# Editing a minibinder against integration host factor subunit alpha

A phenylalanine on a strand sits amid the largely nonpolar binding site of our target, integration host factor subunit alpha from Alphaproteobacteria.

Target: MNDTKSNLTRVEIADTIYKELGITRSESVIFVDQIVDQIINSLVTKKLIKISSFGTLKIRFKKARIGRNPKTNEEFQISPRNVISFLPSKLLKDKINT

Starting binder: DDDEEEAKEEIKENKKQVKKKIEEYFGEALSKISKKIKEVEESDDDEDDEKKRKKIEKLKKLSLLIILPYQILLAALDEIFDLMLNQ

The two are predicted to dock like this:
């Protein structure tokens, strides 16, 4: 049970896997690195990652738009940017209830 | 400038909203497992203590299977949001 932090580093997650599942520390580090890198790479290249039974992360592109400086009333273009959303899966809740 | 400042604030708000949604979702799932553990502990049938202990152990392992993907997801999100803030 890991309730002392909301965010763990890759090493801390690997230590949890070692302690709770008995996978060696070196294998646990490799697993965590591979999974985290895969999530990041999928988001960067495919703009989404579906994590079966848990949910989907998506990157959505926000197009350029016009903003205004409230002090000067001067208009300027707001740069396009990416936004992340999380779409939870119902499957996890259903699995627990059965 | 104003554009860059607004963009960074939107990214920070996006990070907070995504993390909150994930936290609520996984917290709900973990709460349901905790409730099931309590129901097994309070079971009044003639199940022996060994069977109850194994059921509780399985439920605790299920909690771990939820906590680990949750922590991995948060670690990946911290890293991708850091990339977005450094653009």
């Amino acid at each position: 049970m890991n309730d002392t932090k909301s965010n763990l580093t890759r090493v801390e997650i690997a230590d949890t896997i070692y302690k709770e599942l008995g996978i060696t520390r070196s294998e646990s580090v490799i697993f965590v690195d591979q999974i985290v890198d895969q999530i990041i790479n999928s988001l960067v290249t495919k703009k989404l990652i579906k994590i079966s039974s848990f949910g989907t992360l998506k990157i959505r592109f926000k197009k350029a738009r016009i903003g205004r400086n409230p002090k000067t009333n001067e208009e300027f273009q707001i740069s396009p940017r990416n936004v992340i959303s999380f779409l939870p899966s119902k499957l996890l809740k259903d699995k627990i209830n059965t | 400038d104003d554009d860059e400042e607004e963009a960074k604030e939107e990214i920070k708000e996006n990070k907070k909203q995504v993390k909150k949604k994930i936290e609520e979702y996984f917290g709900e799932a973990l709460s349901k497992i905790s409730k099931k553990i309590k129901e097994v502990e309070e079971s009044d049938d003639d199940e022996d203590d060994e069977k109850k202990r194994k059921k509780i152990e399985k439920l605790k392992k299920l909690s771990l299977l939820i906590i680990l993907p949750y922590q991995i997801l948060l670690a990946a999100l911290d890293e991708i949001f850091d990339l977005m803030l450094n653009q």

The 87-residue binder meets the target with two helices. Each mutant is built from the best design so far, called the template, and compared with it. All structures and binding outcomes here are computed, not measured.

## Asp2 to Thr

Problem: Is this mutant worth synthesizing for tighter binding?

Solution: Probably not; predicted binding is about unchanged. Binder Asp2, at the start of the first helix, hydrogen-bonds to target Asn69. Threonine finds no lasting partner, so that bond seems dispensable. The template stays.

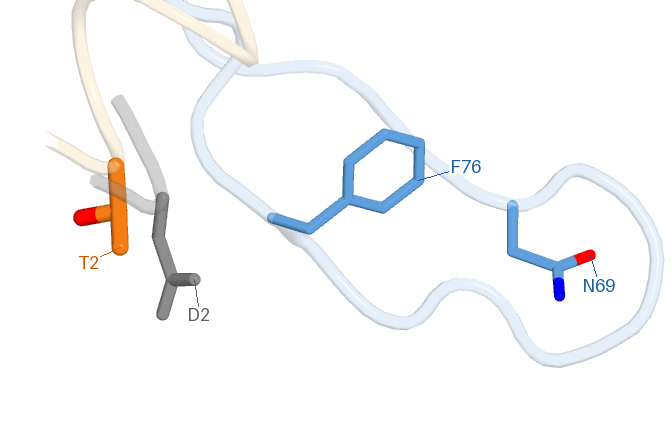
Asp2 to Thr near target Asn69 and Phe76, with the old side chain gray, the new one orange and target residues blue. In every panel, a dashed line is a polar contact in that particular model; only those that persist from model to model count as bonds in the text.

## Glu6 to Ser

Problem: Does this edit make the binder stick better?

Solution: No, modelled binding stays roughly where it was. Binder Glu6, in the first helix, only grazes target Ile78, and serine makes no stable contact. There is apparently little to lose, and the template keeps Glu6.

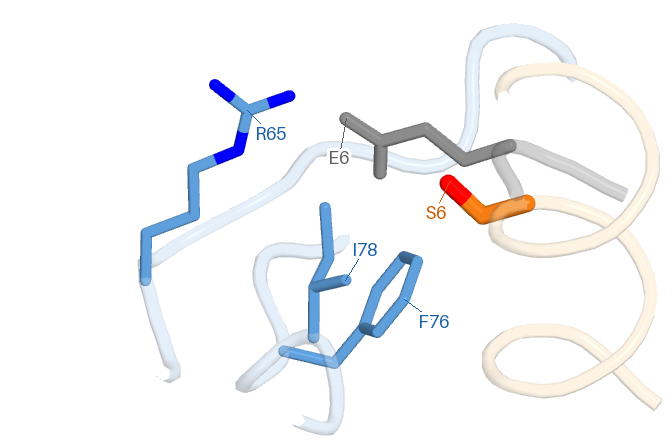
Glu6 to Ser near target Arg65, Phe76 and Ile78.

## Glu23 to Asp, Ala76 to Pro, Leu77 to Phe

Problem: Should this combination be avoided?

Solution: Yes, predicted binding drops sharply, and no reliable complex emerges. Binder Glu23 has no regular partner, but in the second helix Ala76 rests against target Ile39 and Leu77 against target Leu57. Proline could distort that helix and phenylalanine could crowd it, though neither can be singled out. All are discarded.

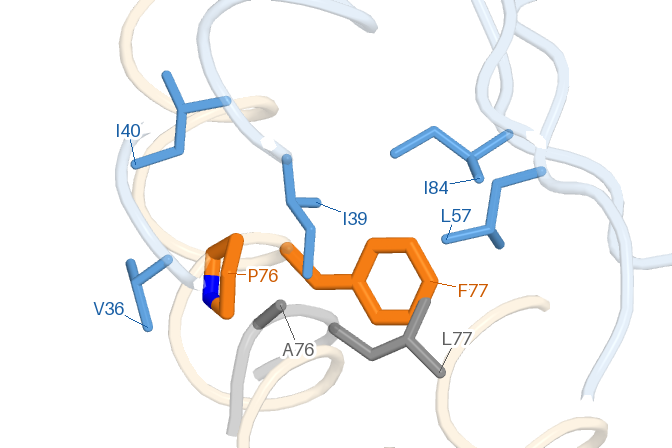
Ala76 to Pro and Leu77 to Phe near target Ile39, Ile40 and Leu57.

## Glu79 to Asp

Problem: True or false: this edit changes binding very little.

Solution: False; predicted binding deteriorates. Binder Glu79, in the second helix, forms a salt bridge with target Arg10 and lies against target Ile40. Aspartate keeps the charge but is a carbon shorter, so reach may matter. The mutant's placement is too uncertain to check this, and Glu79 stays.

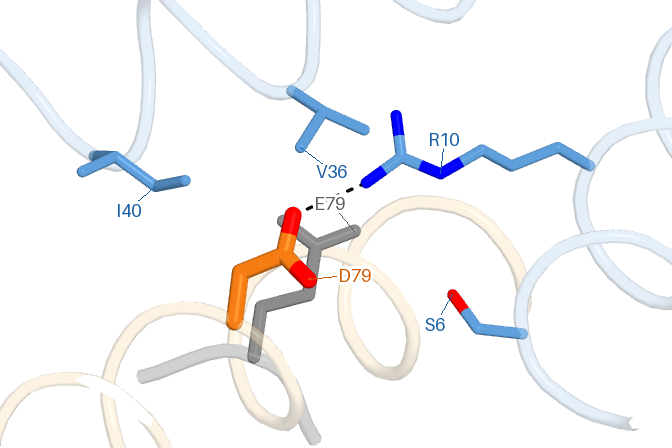
Glu79 to Asp near target Arg10 and Ile40.

## Lys36 to Arg

Problem: Is this edit expected to increase affinity?

Solution: No; little change is expected. Binder Lys36, in the first helix, leans on target Ile96 and hydrogen-bonds to its backbone. Arginine only brushes target Ile96 and Thr98, suggesting that the bond contributes little. The edit is not kept.

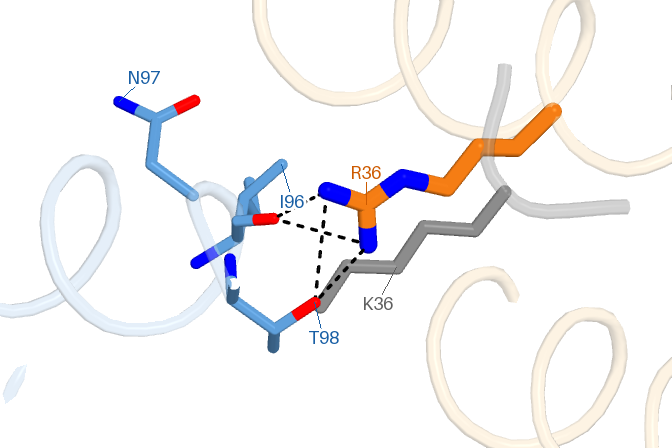
Lys36 to Arg near target Ile96, Asn97 and Thr98.

## Leu65 to Gln

Problem: Is this mutant worth making if the goal is tighter binding?

Solution: Likely yes; predicted binding improves. Binder Leu65, in the second helix, skims target Phe54. Glutamine lightly touches both Phe54 and target Lys95, while binder Leu73 gains packing against target Ile51. A polar group may suit the lysine's neighborhood, but these faint contacts hardly explain the gain. This mutant becomes the template.

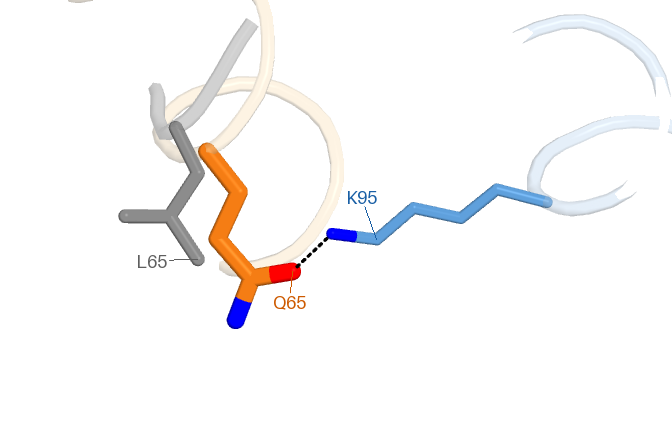
Leu65 to Gln near target Lys95.

## Ala29 to Ile, Glu79 to Gln, Leu83 to Asp

Problem: Do these edits help the binder hold the target?

Solution: No, modelled binding is far worse, with no trustworthy arrangement of the pair. Binder Ala29 and Leu83 lightly touch target Ile96 and Ile40, respectively. Glu79 pairs with target Arg10, although it also lies near the like-charged target Asp37. Neutralizing Glu79, adding bulk at 29 or placing a charge beside Ile40 could each hurt. None is kept.

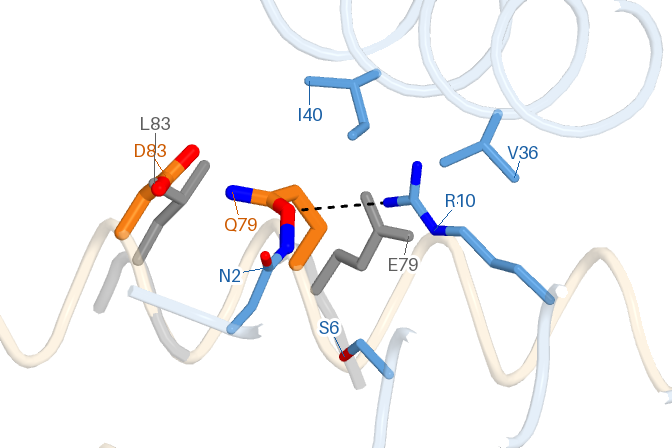
Glu79 to Gln and Leu83 to Asp near target Arg10, Val36 and Ile40.

## Phe26 to His, Glu79 to Asn, Asp82 to Asn

Problem: Is this a combination to avoid?

Solution: Yes, predicted binding drops. Binder Phe26, in the first helix, sits against target Phe54 and Leu92, contacts that the more polar histidine loses. Binder Asn79 still meets target Ile40 but gives up the Arg10 salt bridge, and position 82 has no partner either way. Both losses are plausible causes. The template stands.

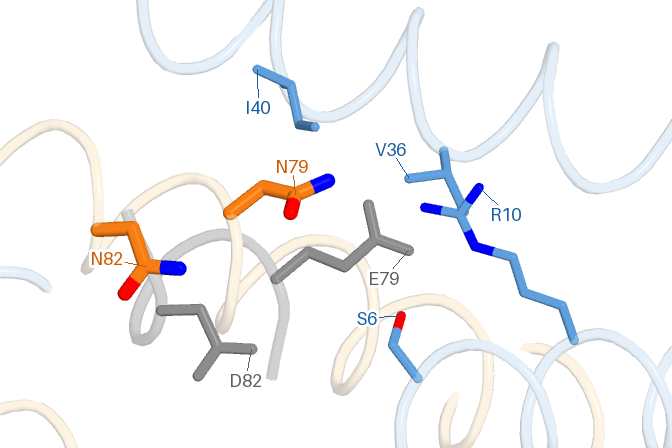
Glu79 to Asn and Asp82 to Asn near target Arg10, Val36 and Ile40.

## Glu10 to Leu

Problem: True or false: this edit leaves binding much as it is.

Solution: False; predicted binding improves. Binder Glu10, in the first helix, forms salt bridges with target Arg65 and Arg81 in the starting model, but in the current template it only grazes Arg81. Leucine packs against that arginine, probably using its hydrocarbon stem as a nonpolar surface. Leu10 joins the template.

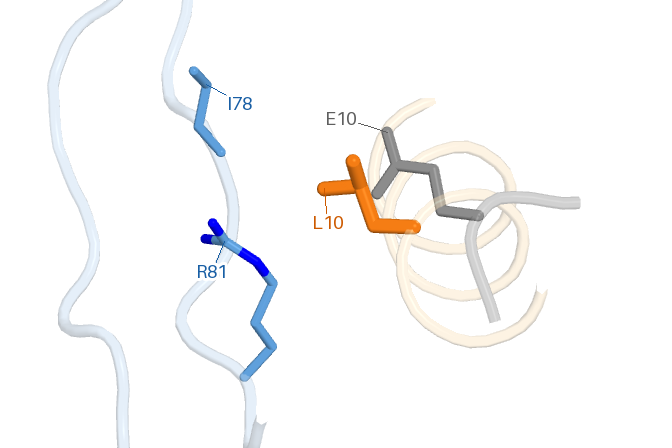
Glu10 to Leu near target Ile78 and Arg81.

## Asn14 to Asp

Problem: Should we expect higher affinity from this edit?

Solution: No; a large decrease is expected. Binder Asn14, in the first helix, nestles against target Val83 and Ile84 and hydrogen-bonds to the Ile84 backbone. Aspartate trades these contacts for a salt bridge with target Arg81, and binder Val18 loses hold of Ile84. Asparagine's amide can donate a hydrogen bond where aspartate cannot, which may explain the fit to this strand. Asn14 stays.

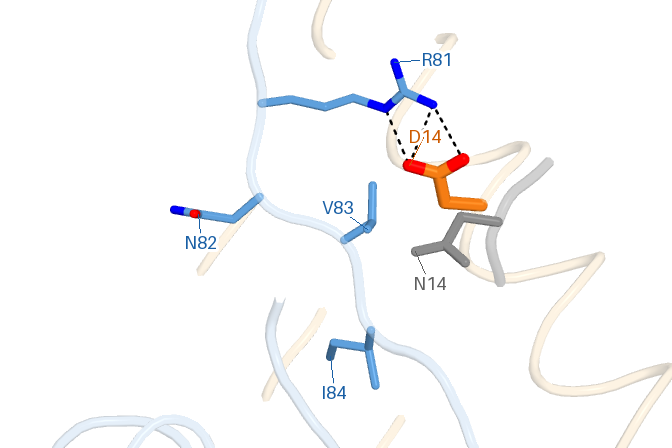
Asn14 to Asp near target Arg81, Val83 and Ile84.

## Lys36 to Arg on the updated template

Problem: With Gln65 and Leu10 in the binder, is this mutant worth synthesizing?

Solution: Probably not; modelled binding again looks unchanged. Arginine replaces the lysine's hydrogen bond to the target Ile96 backbone with a glancing contact. Either positive side chain seems acceptable, and Lys36 remains.

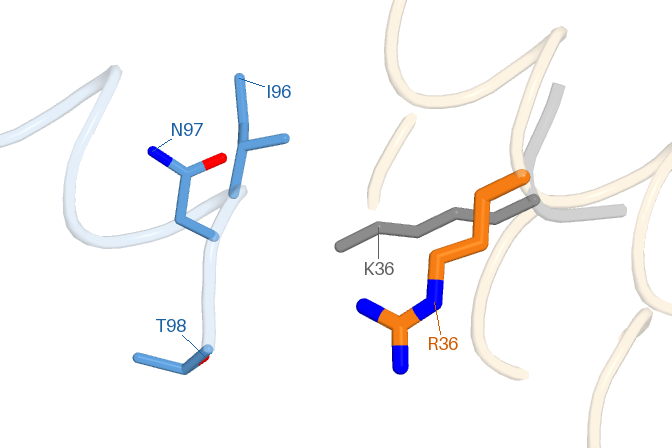
Lys36 to Arg beside target Ile96, Asn97 and Thr98.

## Gln71 to Met

Problem: Does this edit tighten the binder's grip?

Solution: No, predicted binding is about the same. Binder Gln71, in the second helix, rests on target Ile13. Methionine keeps that contact and adds target Glu12, perhaps too polar a neighbor to reward a greasier side chain. The template is unchanged.

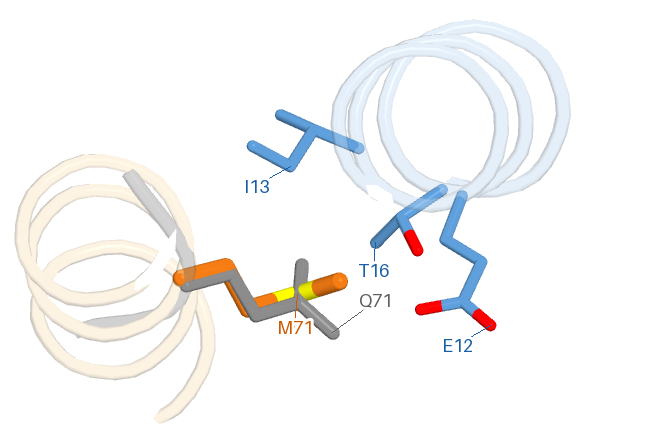
Gln71 to Met near target Glu12, Ile13 and Thr16.

## Phe26 to Leu

Problem: Should this edit be avoided?

Solution: Yes, predicted binding falls steeply. Binder Phe26 lies against target Phe54, and leucine touches both Phe54 and target Leu92. Despite some new packing elsewhere, binder Tyr25 loses its hydrogen bond to the Phe54 backbone and its contact with target Phe86, while binder Lys21 leaves target Pro88. The large nonpolar ring may help seat its neighbors. Phe26 is retained.

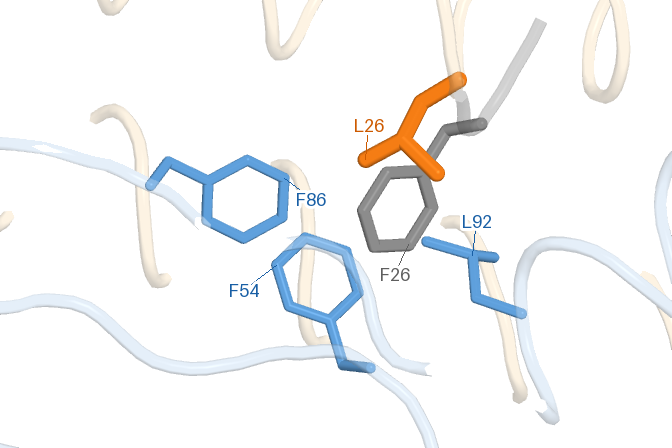
Phe26 to Leu near target Phe54, Phe86 and Leu92.

## Tyr25 to Leu

Problem: True or false: this edit makes little difference to binding.

Solution: False; modelled binding deteriorates greatly. Binder Tyr25 fits among target Phe54, Phe86, Pro88 and Leu92, hydrogen-bonding to the backbones of target Phe54 and Ser89. Leucine touches target Phe86, Pro88 and Ile96 but has no hydroxyl for those bonds, and binder Ile33 and Ile66 also lose contacts. The pocket appears to need a ring with a polar tip. Tyr25 stays.

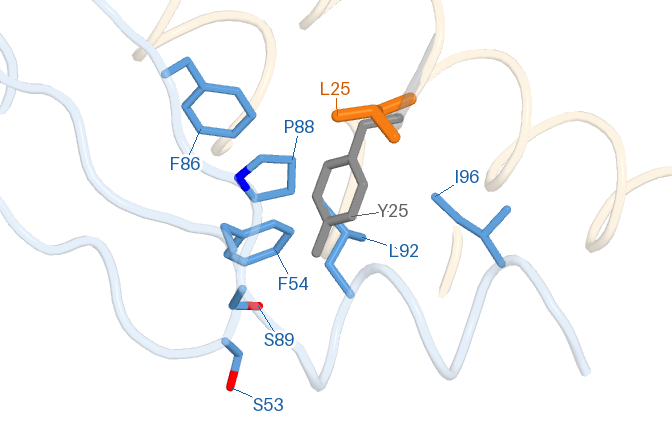
Tyr25 to Leu near target Phe54, Phe86, Pro88, Ser89 and Leu92.

## Asp48 to Ser, Ile67 to Arg, Pro69 to Val

Problem: Are these edits expected to increase affinity?

Solution: Yes, an increase is expected. Binder position 48, in a loop, has no lasting target contact before or after. In the second helix, Arg67 just reaches target Glu20 where isoleucine had no partner, and Val69 meets target Phe54 as proline did. Binder Ile66 and Leu77 gain packing against target Phe54 and Ile84, respectively. Charge attraction or a more regular helix could help, but no edit can be credited alone. All enter the template.

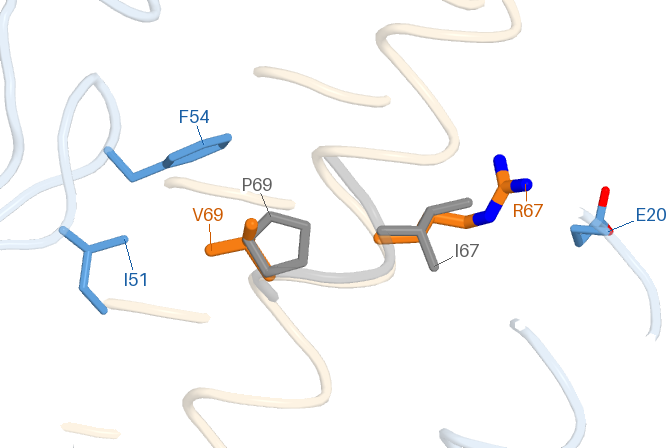
Ile67 to Arg and Pro69 to Val near target Glu20, Ile51 and Phe54.

## Leu10 to Tyr, Phe26 to Leu, Ile80 to Gln

Problem: Is this mutant worth synthesizing for stronger binding?

Solution: No, it is predicted to bind far worse, and its position on the target is uncertain. Binder Leu10 rests on target Arg81, Phe26 on target Phe54, and Ile80 among target Ile40, Leu43 and Ile84. Leu26 already fares badly alone, and polar glutamine may suit that greasy cluster poorly. The effects of Tyr10 and Gln80 cannot be separated out. The template stands.

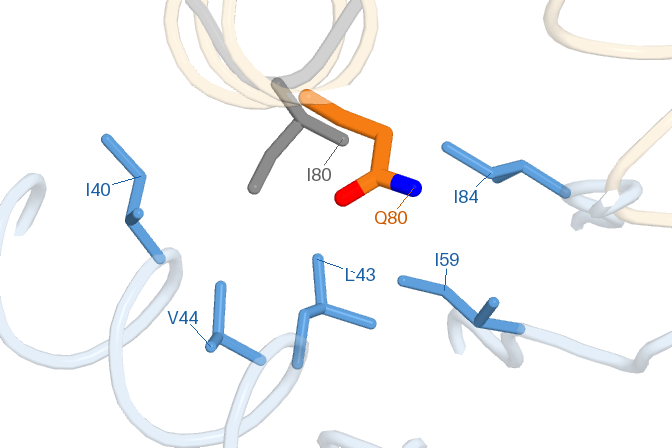
Ile80 to Gln near target Ile40, Leu43 and Ile84, with the mutant laid onto the template's pose.

## What this target wants from a binder

The best design carries Glu10 to Leu, Asp48 to Ser, Leu65 to Gln, Ile67 to Arg and Pro69 to Val. It is predicted to bind far better than the start, with a confidently modelled interface.

Final binder: DDDEEEAKELIKENKKQVKKKIEEYFGEALSKISKKIKEVEESDDDESDEKKRKKIEKLKKLSLQIRLVYQILLAALDEIFDLMLNQ

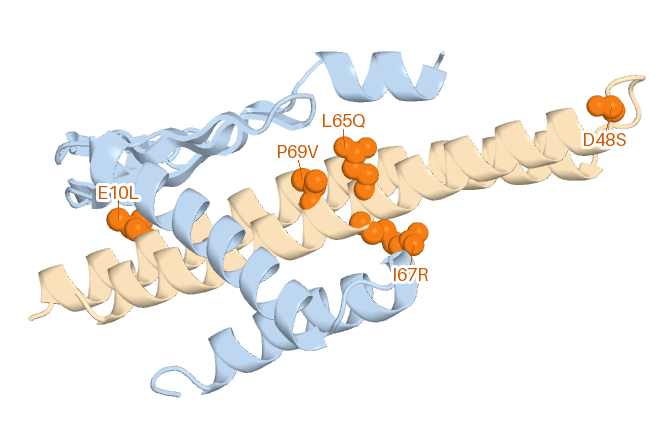
The final complex, with the target pale blue, the binder pale orange and side chains that differ from the start as orange spheres.

On the binder's first helix, the predictions favor tyrosine at 25 for packing and backbone hydrogen bonds, phenylalanine at 26 against target Phe54, a neutral amide at 14 beside target Ile84, and leucine over glutamate at 10 against target Arg81.

On the second helix, they favor glutamate at 79, long enough to pair with target Arg10, and glutamine over leucine at 65. Ser48 in the loop, Arg67 and Val69 are supported only as a set. Nonpolar binder residues 72, 73, 76, 77 and 80 cover the target's greasy face, though none is tested alone. The edits tried at binder positions 2, 6, 36 and 71 make little predicted difference.

The models argue against shrinking the binder's rings at 25 and 26, shortening Glu79, or trading Asn14's backbone hydrogen bond for a salt bridge.